# Reading the interface between a minibinder and a bacterial toxin

The starting design is a 63-residue minibinder that sits against a helical surface of its target, a toxin from Alphaproteobacteria. The target sequence may represent just one domain of the toxin.

Starting design: MLSKLARQVLKRLMSYFPELNPFIEILDKNGTFSDEDLKELKEVDPGLYEVAKRIVEKAKRKQ

Target: MPYRLSQPARRDLDEIYIRGAELFGIAQADEYSAGMAQTLTFLASYPRAARERTEIVPPVRAHRYKAHVVIYRLAEDGILILRVRHGHEDWTSNPV

Predicted structure:
């Protein structure tokens, strides 16, 4: 896998899928999940696609996918996905 | 018995991890998780345990 998920990020993705399935049905949840996976693969291929936000504690990189923000950092051999937060959240105060 | 949607969601989330296949089989056979099944899941995958526990408890309150 070109990227790794932290345990909190995995839980975030699970919850996104559950909520999407409840609100819009399995087909929509699967489509959203596929697009998210493509986004994570893209970030793994271009780790510096989002600038590092040093004004945030801890410093992170953030990339928007539809209604969510992928919060990640560089790692030795790829990227580590730290969280996947809803875009309406004030995630800059507590990004991880 | 969990709803069709709840079973589909849990199986989908579990399908990414081969070590969770026994729990998929339990859902296929029994349609839900017992307290013992949930305790076993907690030892294998604590994060998914919390999700499954919530779904099972929600289904009980709806019945």
């Amino acid at each position: 896998m070109p990227y790794r998920l932290s345990q909190p990020a995995r839980r975030d993705l699970d919850e996104i899928y559950i909520r999407g399935a409840e609100l819009f049905g399995i087909a929509q949840a699967d489509e959203y999940s596929a697009g998210m996976a493509q986004t994570l693969t893209f970030l793994a291929s271009y780790p510096r696609a989002a600038r590092e936000r040093t004004e945030i504690v801890p410093p992170v990189r953030a990339h928007r996918y539809k209604a969510h923000v992928v919060i990640y950092r560089l790692a030795e051999d790829g990227i580590l996905i730290l969280r996947v937060r809803h875009g309406h959240e004030d995630w800059t105060s507590n990004p991880v | 018995m969990l709803s069709k949607l709840a079973r589909q969601v849990l199986k989908r989330l579990m399908s990414y991890f081969p070590e969770l296949n026994p729990f998929i089989e339990i859902l296929d056979k029994n349609g839900t998780f017992s307290d013992e099944d949930l305790k076993e899941l907690k030892e294998v995958d604590p994060g998914l345990y919390e999700v499954a526990k919530r779904i099972v408890e929600k289904a009980k309150r709806k019945q």

Binder helix 1 lays L5, Q8, V9, R12 and L13 across a patch formed mainly by target Y17, I18, A21 and I26, while the binder's loop residue F17 meets target R10. Around the edges, binder R12, D45, R54 and K58 form salt bridges with target D30, R10, E15 and E22, respectively.

All structures and outcomes here are predicted, and none comes from a measurement. Each trial mutates the reference, meaning the best design so far, and is compared with it.

## Trial 1: L5→E/R54→K

What happens when binder L5, which touches target A21, E22 and I26, becomes glutamate, and R54, paired with target E15, becomes lysine?

Predicted affinity falls sharply, and both mutations are dropped. The model cannot place the variant reliably. Repulsion between the new glutamate and target E22 is plausible, although the shorter lysine may also contribute.

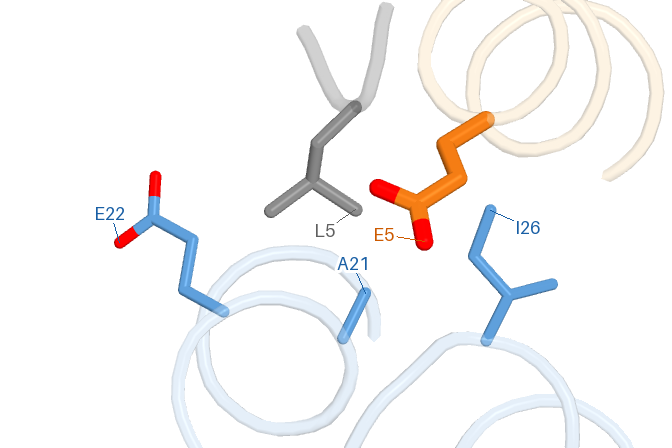
Binder L5→E, with the old side chain in gray, the new one in orange, and target A21, E22 and I26 in blue. In every panel, a dashed line is a polar contact in that particular model; a bond that most other predictions lack is treated as absent in the text.

## Trial 2: Q8→N/K58→R

Binder Q8 rests against target I26, and K58 pairs with target E22. How does the design respond to asparagine and arginine in their places?

The modelled interaction gets much weaker, with no dependable pose, so the reference stays. Both mutations preserve chemical class, which suggests that length or shape matters at one or both positions.

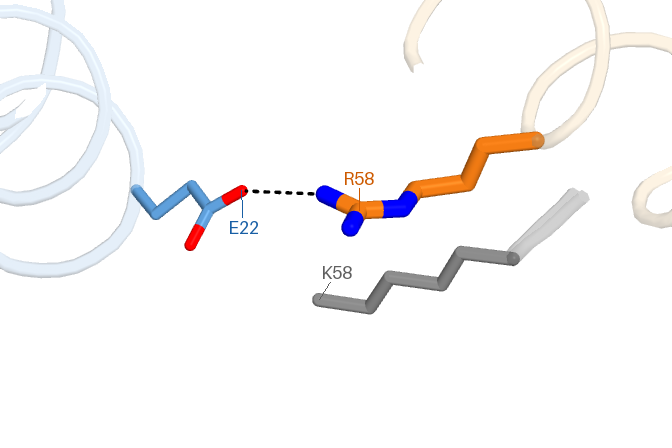
Binder K58→R beside target E22.

## Trial 3: R54→I

What does isoleucine do in place of binder R54, the salt-bridge partner of target E15?

By the model, this variant is far less likely to bind, and it is set aside. Its placement is uncertain, but isoleucine cannot form a salt bridge, so losing the charge pair is a likely cause.

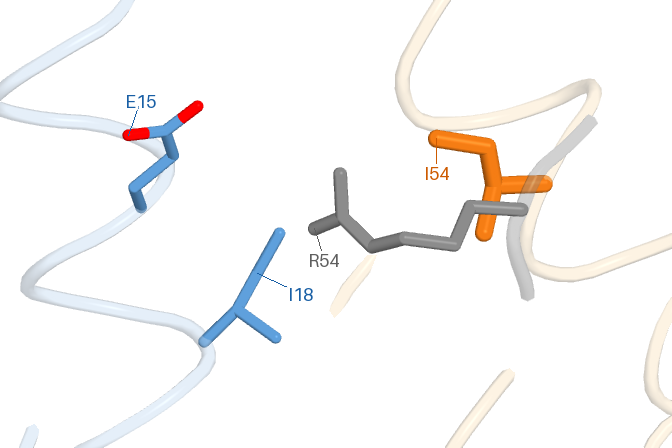
Binder R54→I with target E15 and I18.

## Trial 4: L48→H

Binder L48 only grazes target R10 and D14. What follows when it becomes histidine?

Predicted affinity is lower, and leucine stays. No reliable pose emerges, and such marginal contacts do not explain the loss. The more polar histidine may disturb the binder's own packing.

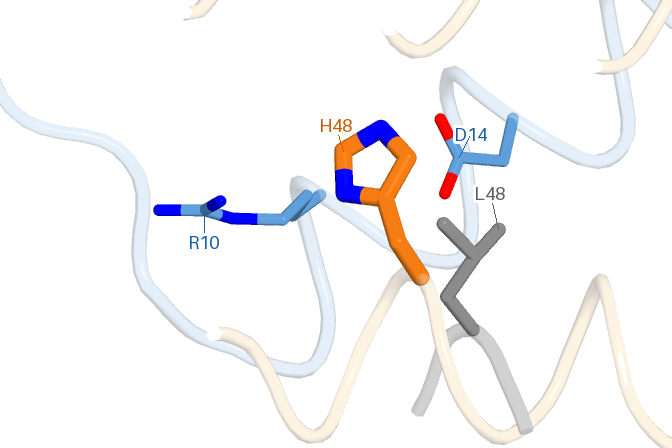
Binder L48→H near target R10 and D14.

## Trial 5: R12→M/L48→I

Binder R12 lies against target Y17 and pairs with D30. What if it becomes methionine while L48, at the fringe of the interface, becomes isoleucine?

The variant is predicted to bind far more weakly and is discarded. Its contacts are unresolved. Methionine has no charge to offer target D30, a plausible cost that cannot be separated from the change at position 48.

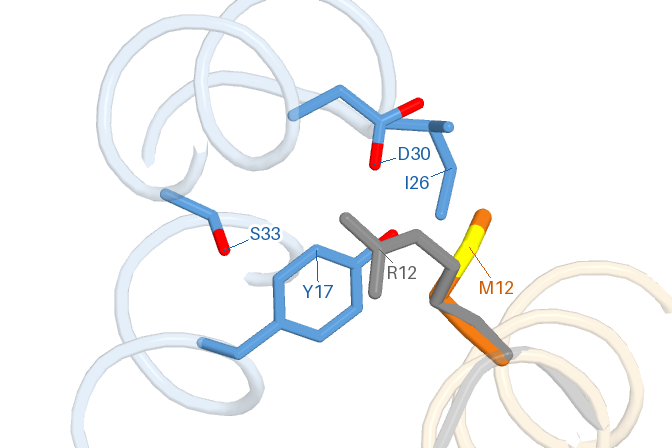
Binder R12→M, laid onto the earlier design's pose, with target Y17, I26, D30 and S33.

## Trial 6: I55→F

Binder I55, in helix 4, makes no consistent contact with the target. How does phenylalanine fare there?

Predicted affinity rises sharply, and this variant becomes the reference. F55 settles against target I18. The longer, aromatic side chain probably spans a gap that isoleucine leaves open, shielding more hydrophobic surface from water.

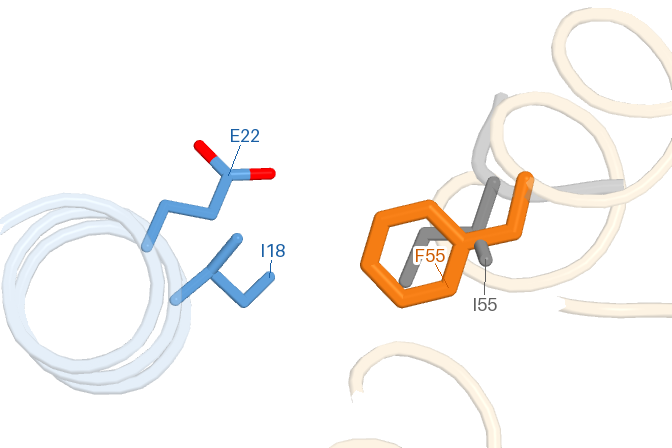
Binder I55→F with target I18 and E22.

## Trial 7: V51→K

In the new reference, binder V51 also touches target I18. What is the effect of lysine here?

The modelled interaction becomes much weaker, so valine is retained. K51 contacts target D14 and I18 and even forms a salt bridge with E15. These added contacts do not account for the result. Partly burying a charge beside I18 may cost more than the bridge returns.

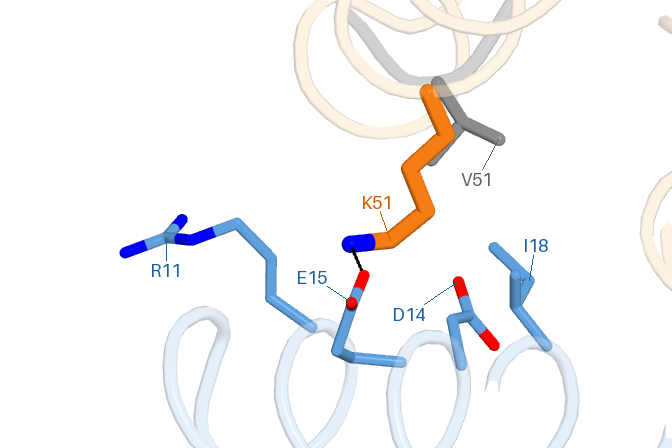
Binder V51→K among target R11, D14, E15 and I18.

## Trial 8: L5→I/D45→Y

Binder L5 meets target A21, E22 and I26, while D45 pairs with target R10. What comes of changing them to isoleucine and tyrosine?

Predicted affinity is far lower, and neither mutation is kept. The model finds no convincing arrangement. Tyrosine removes the negative charge facing target R10, and isoleucine branches closer to the backbone than leucine. Either could be responsible.

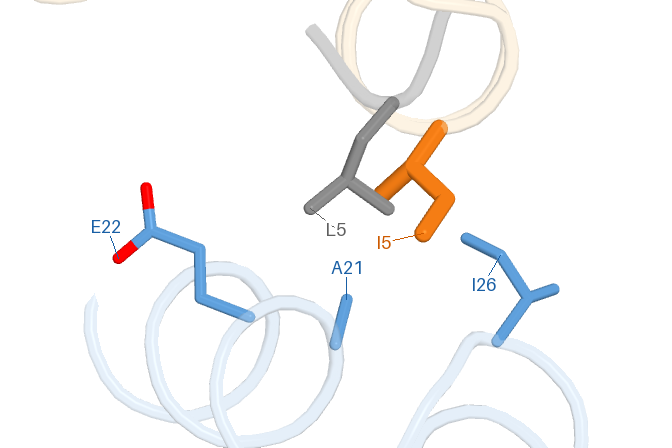
Binder L5→I with target A21, E22 and I26.

## Trial 9: L13→N/F55→I

Binder L13 touches target D14, Y17 and I18, and F55 also covers I18. What if L13 becomes asparagine and F55 returns to isoleucine?

Binding becomes much less likely, by the model, and the reference holds. There is no trustworthy pose to inspect. The reversion undoes an earlier gain, and polar asparagine probably suits the hydrophobic patch poorly, though its own share is unknown.

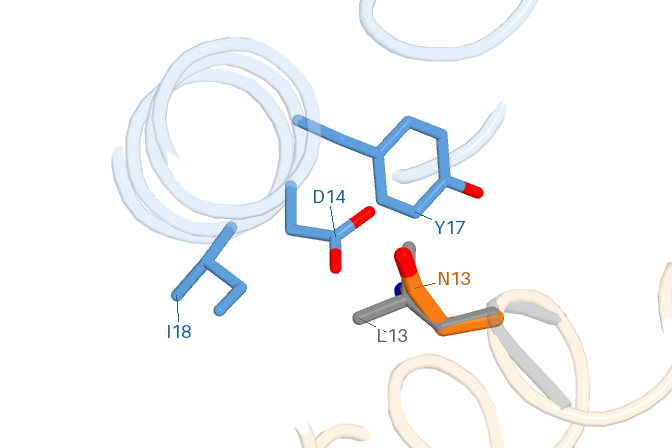
Binder L13→N, overlaid on the earlier design's pose, with target D14, Y17 and I18.

## Trial 10: R12→I/L13→V

In the reference, binder R12 touches target Y17, pairs with D30 and hydrogen-bonds to S33. How does isoleucine there fare together with valine at L13, which covers target D14, Y17 and I18?

Predicted affinity drops steeply, and the pair is rejected. The binder's placement is unclear. Lost charge, shorter reach and the lower helix propensity of β-branched residues are all possible causes.

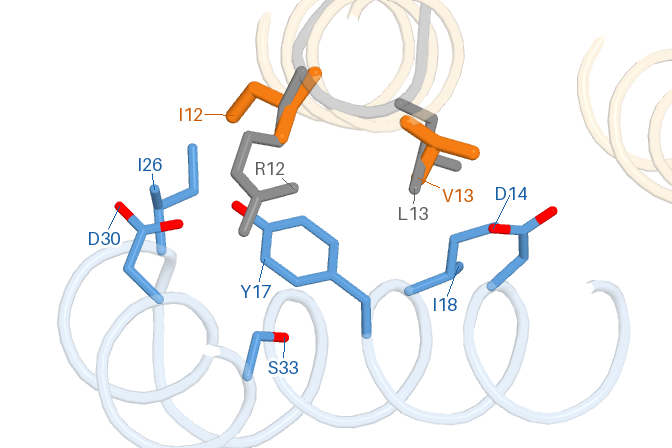
Binder R12→I/L13→V with target D14, Y17, I18, I26, D30 and S33.

## Trial 11: L5→D/R54→D

What happens with aspartate at both binder L5, beside target A21, E22 and I26, and R54, opposite target E15?

Much weaker binding is predicted, with no settled pose, and the reference is unchanged. Each mutation puts a negative charge where the old residue meets a target glutamate, so repulsion at either site is a reasonable inference.

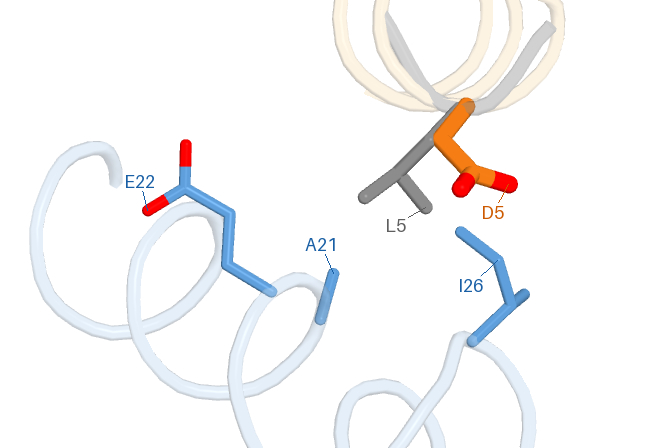
Binder L5→D, laid onto the earlier design's pose, near target A21, E22 and I26.

## Trial 12: V9→L/G47→E

Binder V9 nestles against target Y17 and I18, whereas G47 has no regular target partner. What do leucine and glutamate do at these positions?

The modelled interaction weakens greatly, and both are dropped. Without a reliable pose the cause remains open. Leucine may crowd a space sized for valine, or glutamate may be repelled by this largely acidic target surface.

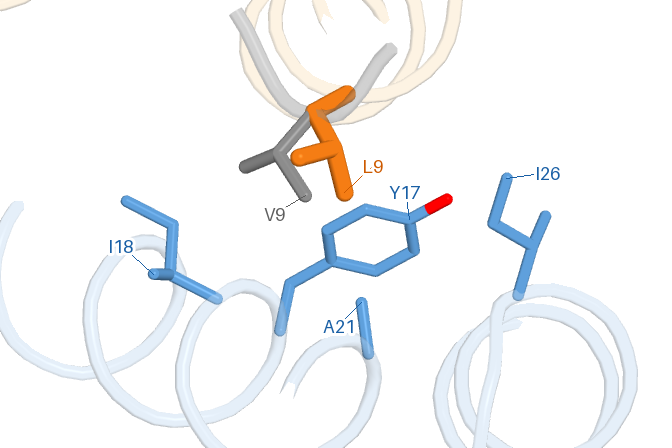
Binder V9→L with target Y17, I18, A21 and I26.

## Trial 13: V9→W/F17→E

What if binder V9, against target Y17 and I18, becomes tryptophan, while binder F17, against target R10, becomes glutamate?

The model rates this variant far less likely to bind, so it goes no further. Its contacts cannot be assigned. Glutamate could in principle pair with target R10, but the bulk of tryptophan or the loss of the phenyl ring may outweigh any such benefit.

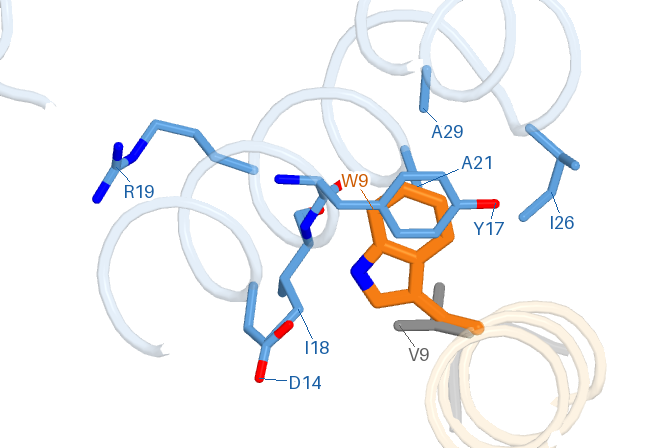
Binder V9→W, superposed on the earlier design's pose, with target residues including Y17, I18, A21 and I26.

## Trial 14: R12→Y

How does tyrosine alone compare with binder R12, which engages target Y17, D30 and S33?

Predicted affinity is much lower, and the mutation is not kept. Y12 still touches target Y17, but the salt bridge to D30 and the hydrogen bond to S33 disappear. Binder F55 also loses contact with target I18, suggesting that the polar anchor at position 12 helps seat the rest of the interface.

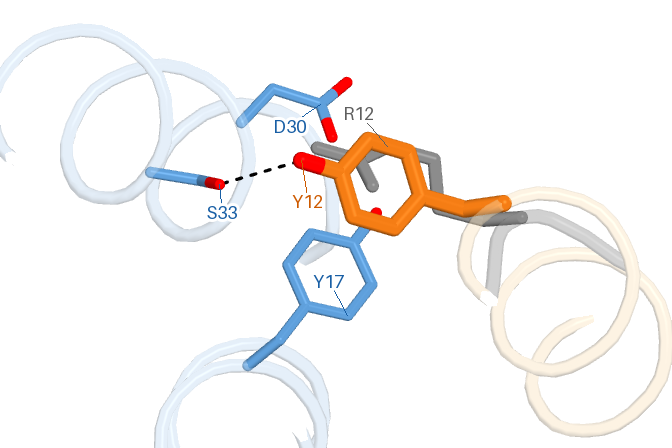
Binder R12→Y with target Y17, D30 and S33.

## Trial 15: F55→V

Binder F55 leans on target I18. What happens when it becomes valine?

The design is predicted to bind much more weakly, so phenylalanine stays. Although the pose is uncertain, the result agrees with the poorer showing of isoleucine here. Hydrophobicity alone seems insufficient without the reach to meet I18.

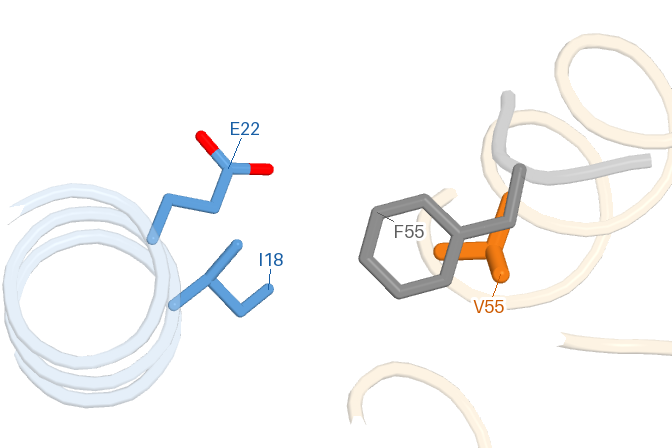
Binder F55→V near target I18 and E22.

## Trial 16: R12→K

What does lysine do in place of binder R12, with its contacts to target Y17, D30 and S33?

The modelled interaction gets stronger, and K12 joins F55 in the reference. Lysine keeps the contact with target Y17 and the salt bridge to D30 while giving up the S33 hydrogen bond. Given the results with methionine, isoleucine and tyrosine, positive charge appears to be the important feature. The contacts do not show why lysine outperforms arginine.

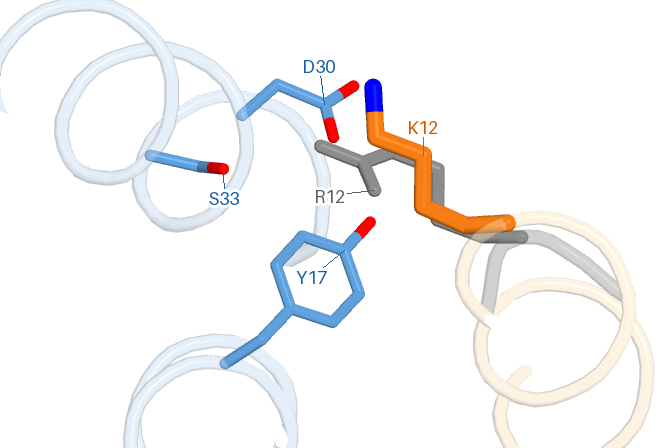
Binder R12→K with target Y17, D30 and S33.

## Trial 17: L5→K/G47→H

Binder L5 touches target A21, E22 and I26, and G47 makes no lasting target contact. What results from lysine and histidine in their places?

Predicted affinity is higher, and both mutations enter the reference. K5 keeps contact with target I26 and hydrogen-bonds to the backbone of A21. H47 lies against target R10, R11 and D14, hydrogen-bonding to D14. Binder K58 also regains its salt bridge with target E22, which the preceding reference lacks.

Histidine probably extends the interface where glycine offers no side chain, and lysine may suit the acidic surroundings of position 5. Neither is tested alone, so the gain belongs to the pair.

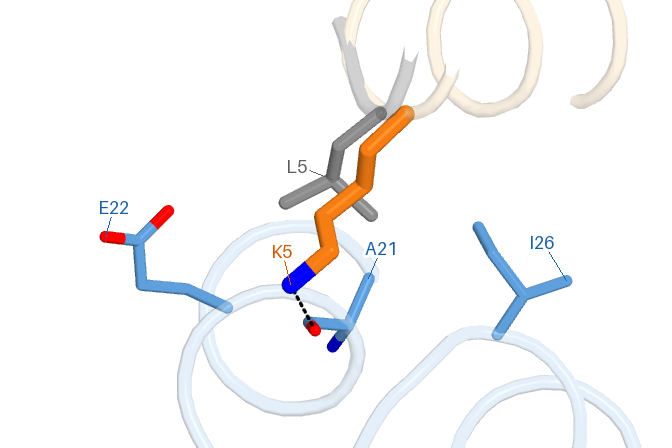
Binder L5→K with target A21, E22 and I26.

## Trial 18: Q8→M

Binder Q8 rests on target I26. How does methionine compare?

Predicted affinity is essentially unchanged, and the reference keeps glutamine. M8 touches the same target residue, suggesting that a side chain of similar length serves here and that extra hydrophobicity adds little.

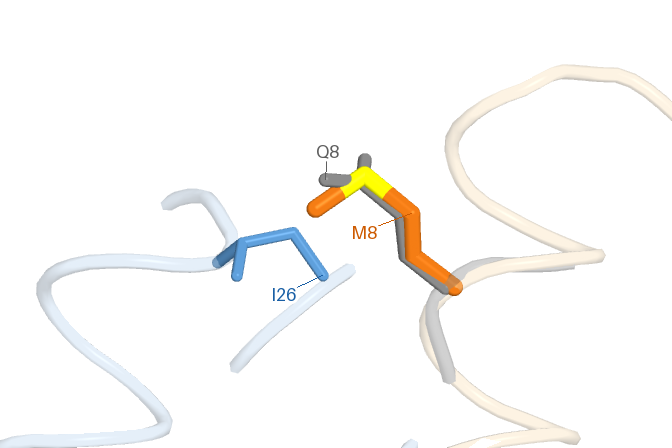
Binder Q8→M beside target I26.

## Trial 19: Q8→E/H47→Y

What if binder Q8, next to target I26, becomes glutamate, while H47, which meets target R10, R11 and D14, becomes tyrosine?

Predicted affinity falls a long way, and neither mutation is adopted. The model gives no reliable placement. Tyrosine may be too large to reproduce histidine's hydrogen bond to target D14, or a negative charge may be unwelcome beside I26.

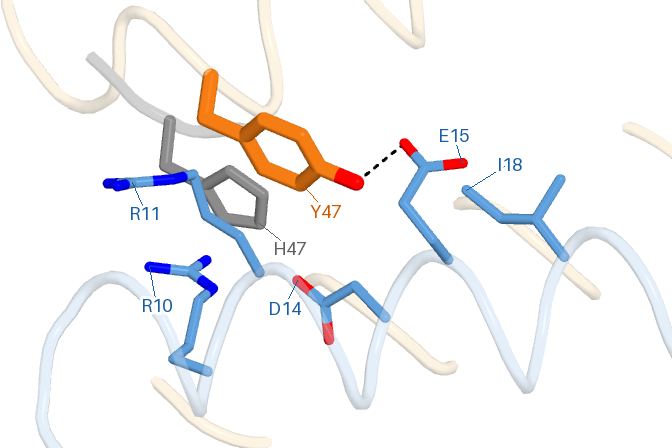
Binder H47→Y with target R10, R11, D14, E15 and I18.

## The design with L5→K/R12→K/G47→H/I55→F

The best design of the series is the reference from trial 17. It is predicted to bind far more tightly than the starting design, and its interface is modelled with confidence.

Final design: MLSKKARQVLKKLMSYFPELNPFIEILDKNGTFSDEDLKELKEVDPHLYEVAKRFVEKAKRKQ

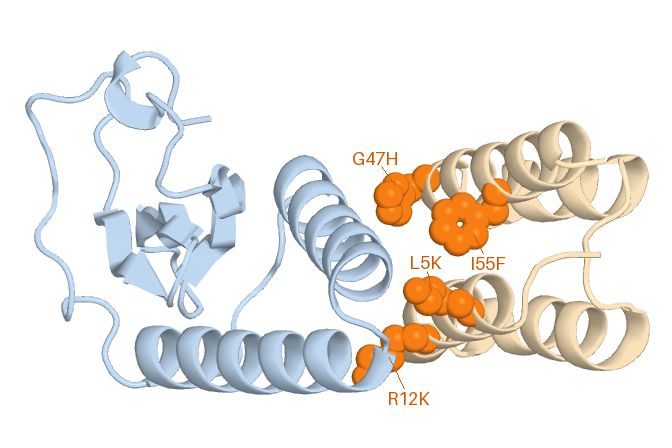
The whole final complex, with the target in pale blue, the binder in pale orange, and side chains that differ from the start as orange spheres.

## What this target wants from a binder

The predictions favor a hydrophobic center over target Y17 and I18, supplied by binder V9, L13, V51 and F55. The clearest evidence is at position 55, where phenylalanine does far better than isoleucine or valine. Valine remains the preferred choice at 9 and leucine at 13, although their alternatives appear only in double mutants.

Around that center, the favored design matches charges: binder K12 with target D30, R54 with E15, K58 with E22, and D45 with R10. Single mutations support positive charge at 12 and 54, with lysine preferred at 12.

At the edges, the model favors binder K5 and H47 together, which hydrogen-bond to the backbone of target A21 and to D14. Binder F17 provides a ring against target R10, and position 8 accepts glutamine or methionine against target I26.

The predictions argue against removing the positive charge at binder 12 or 54, shortening 55, and placing lysine at 51 or histidine at 48. With less certainty, since these changes come in pairs, they also discourage acidic residues at 5, 8, 17 and 47, larger side chains at 9, smaller or polar ones at 13, and loss of the acid at 45.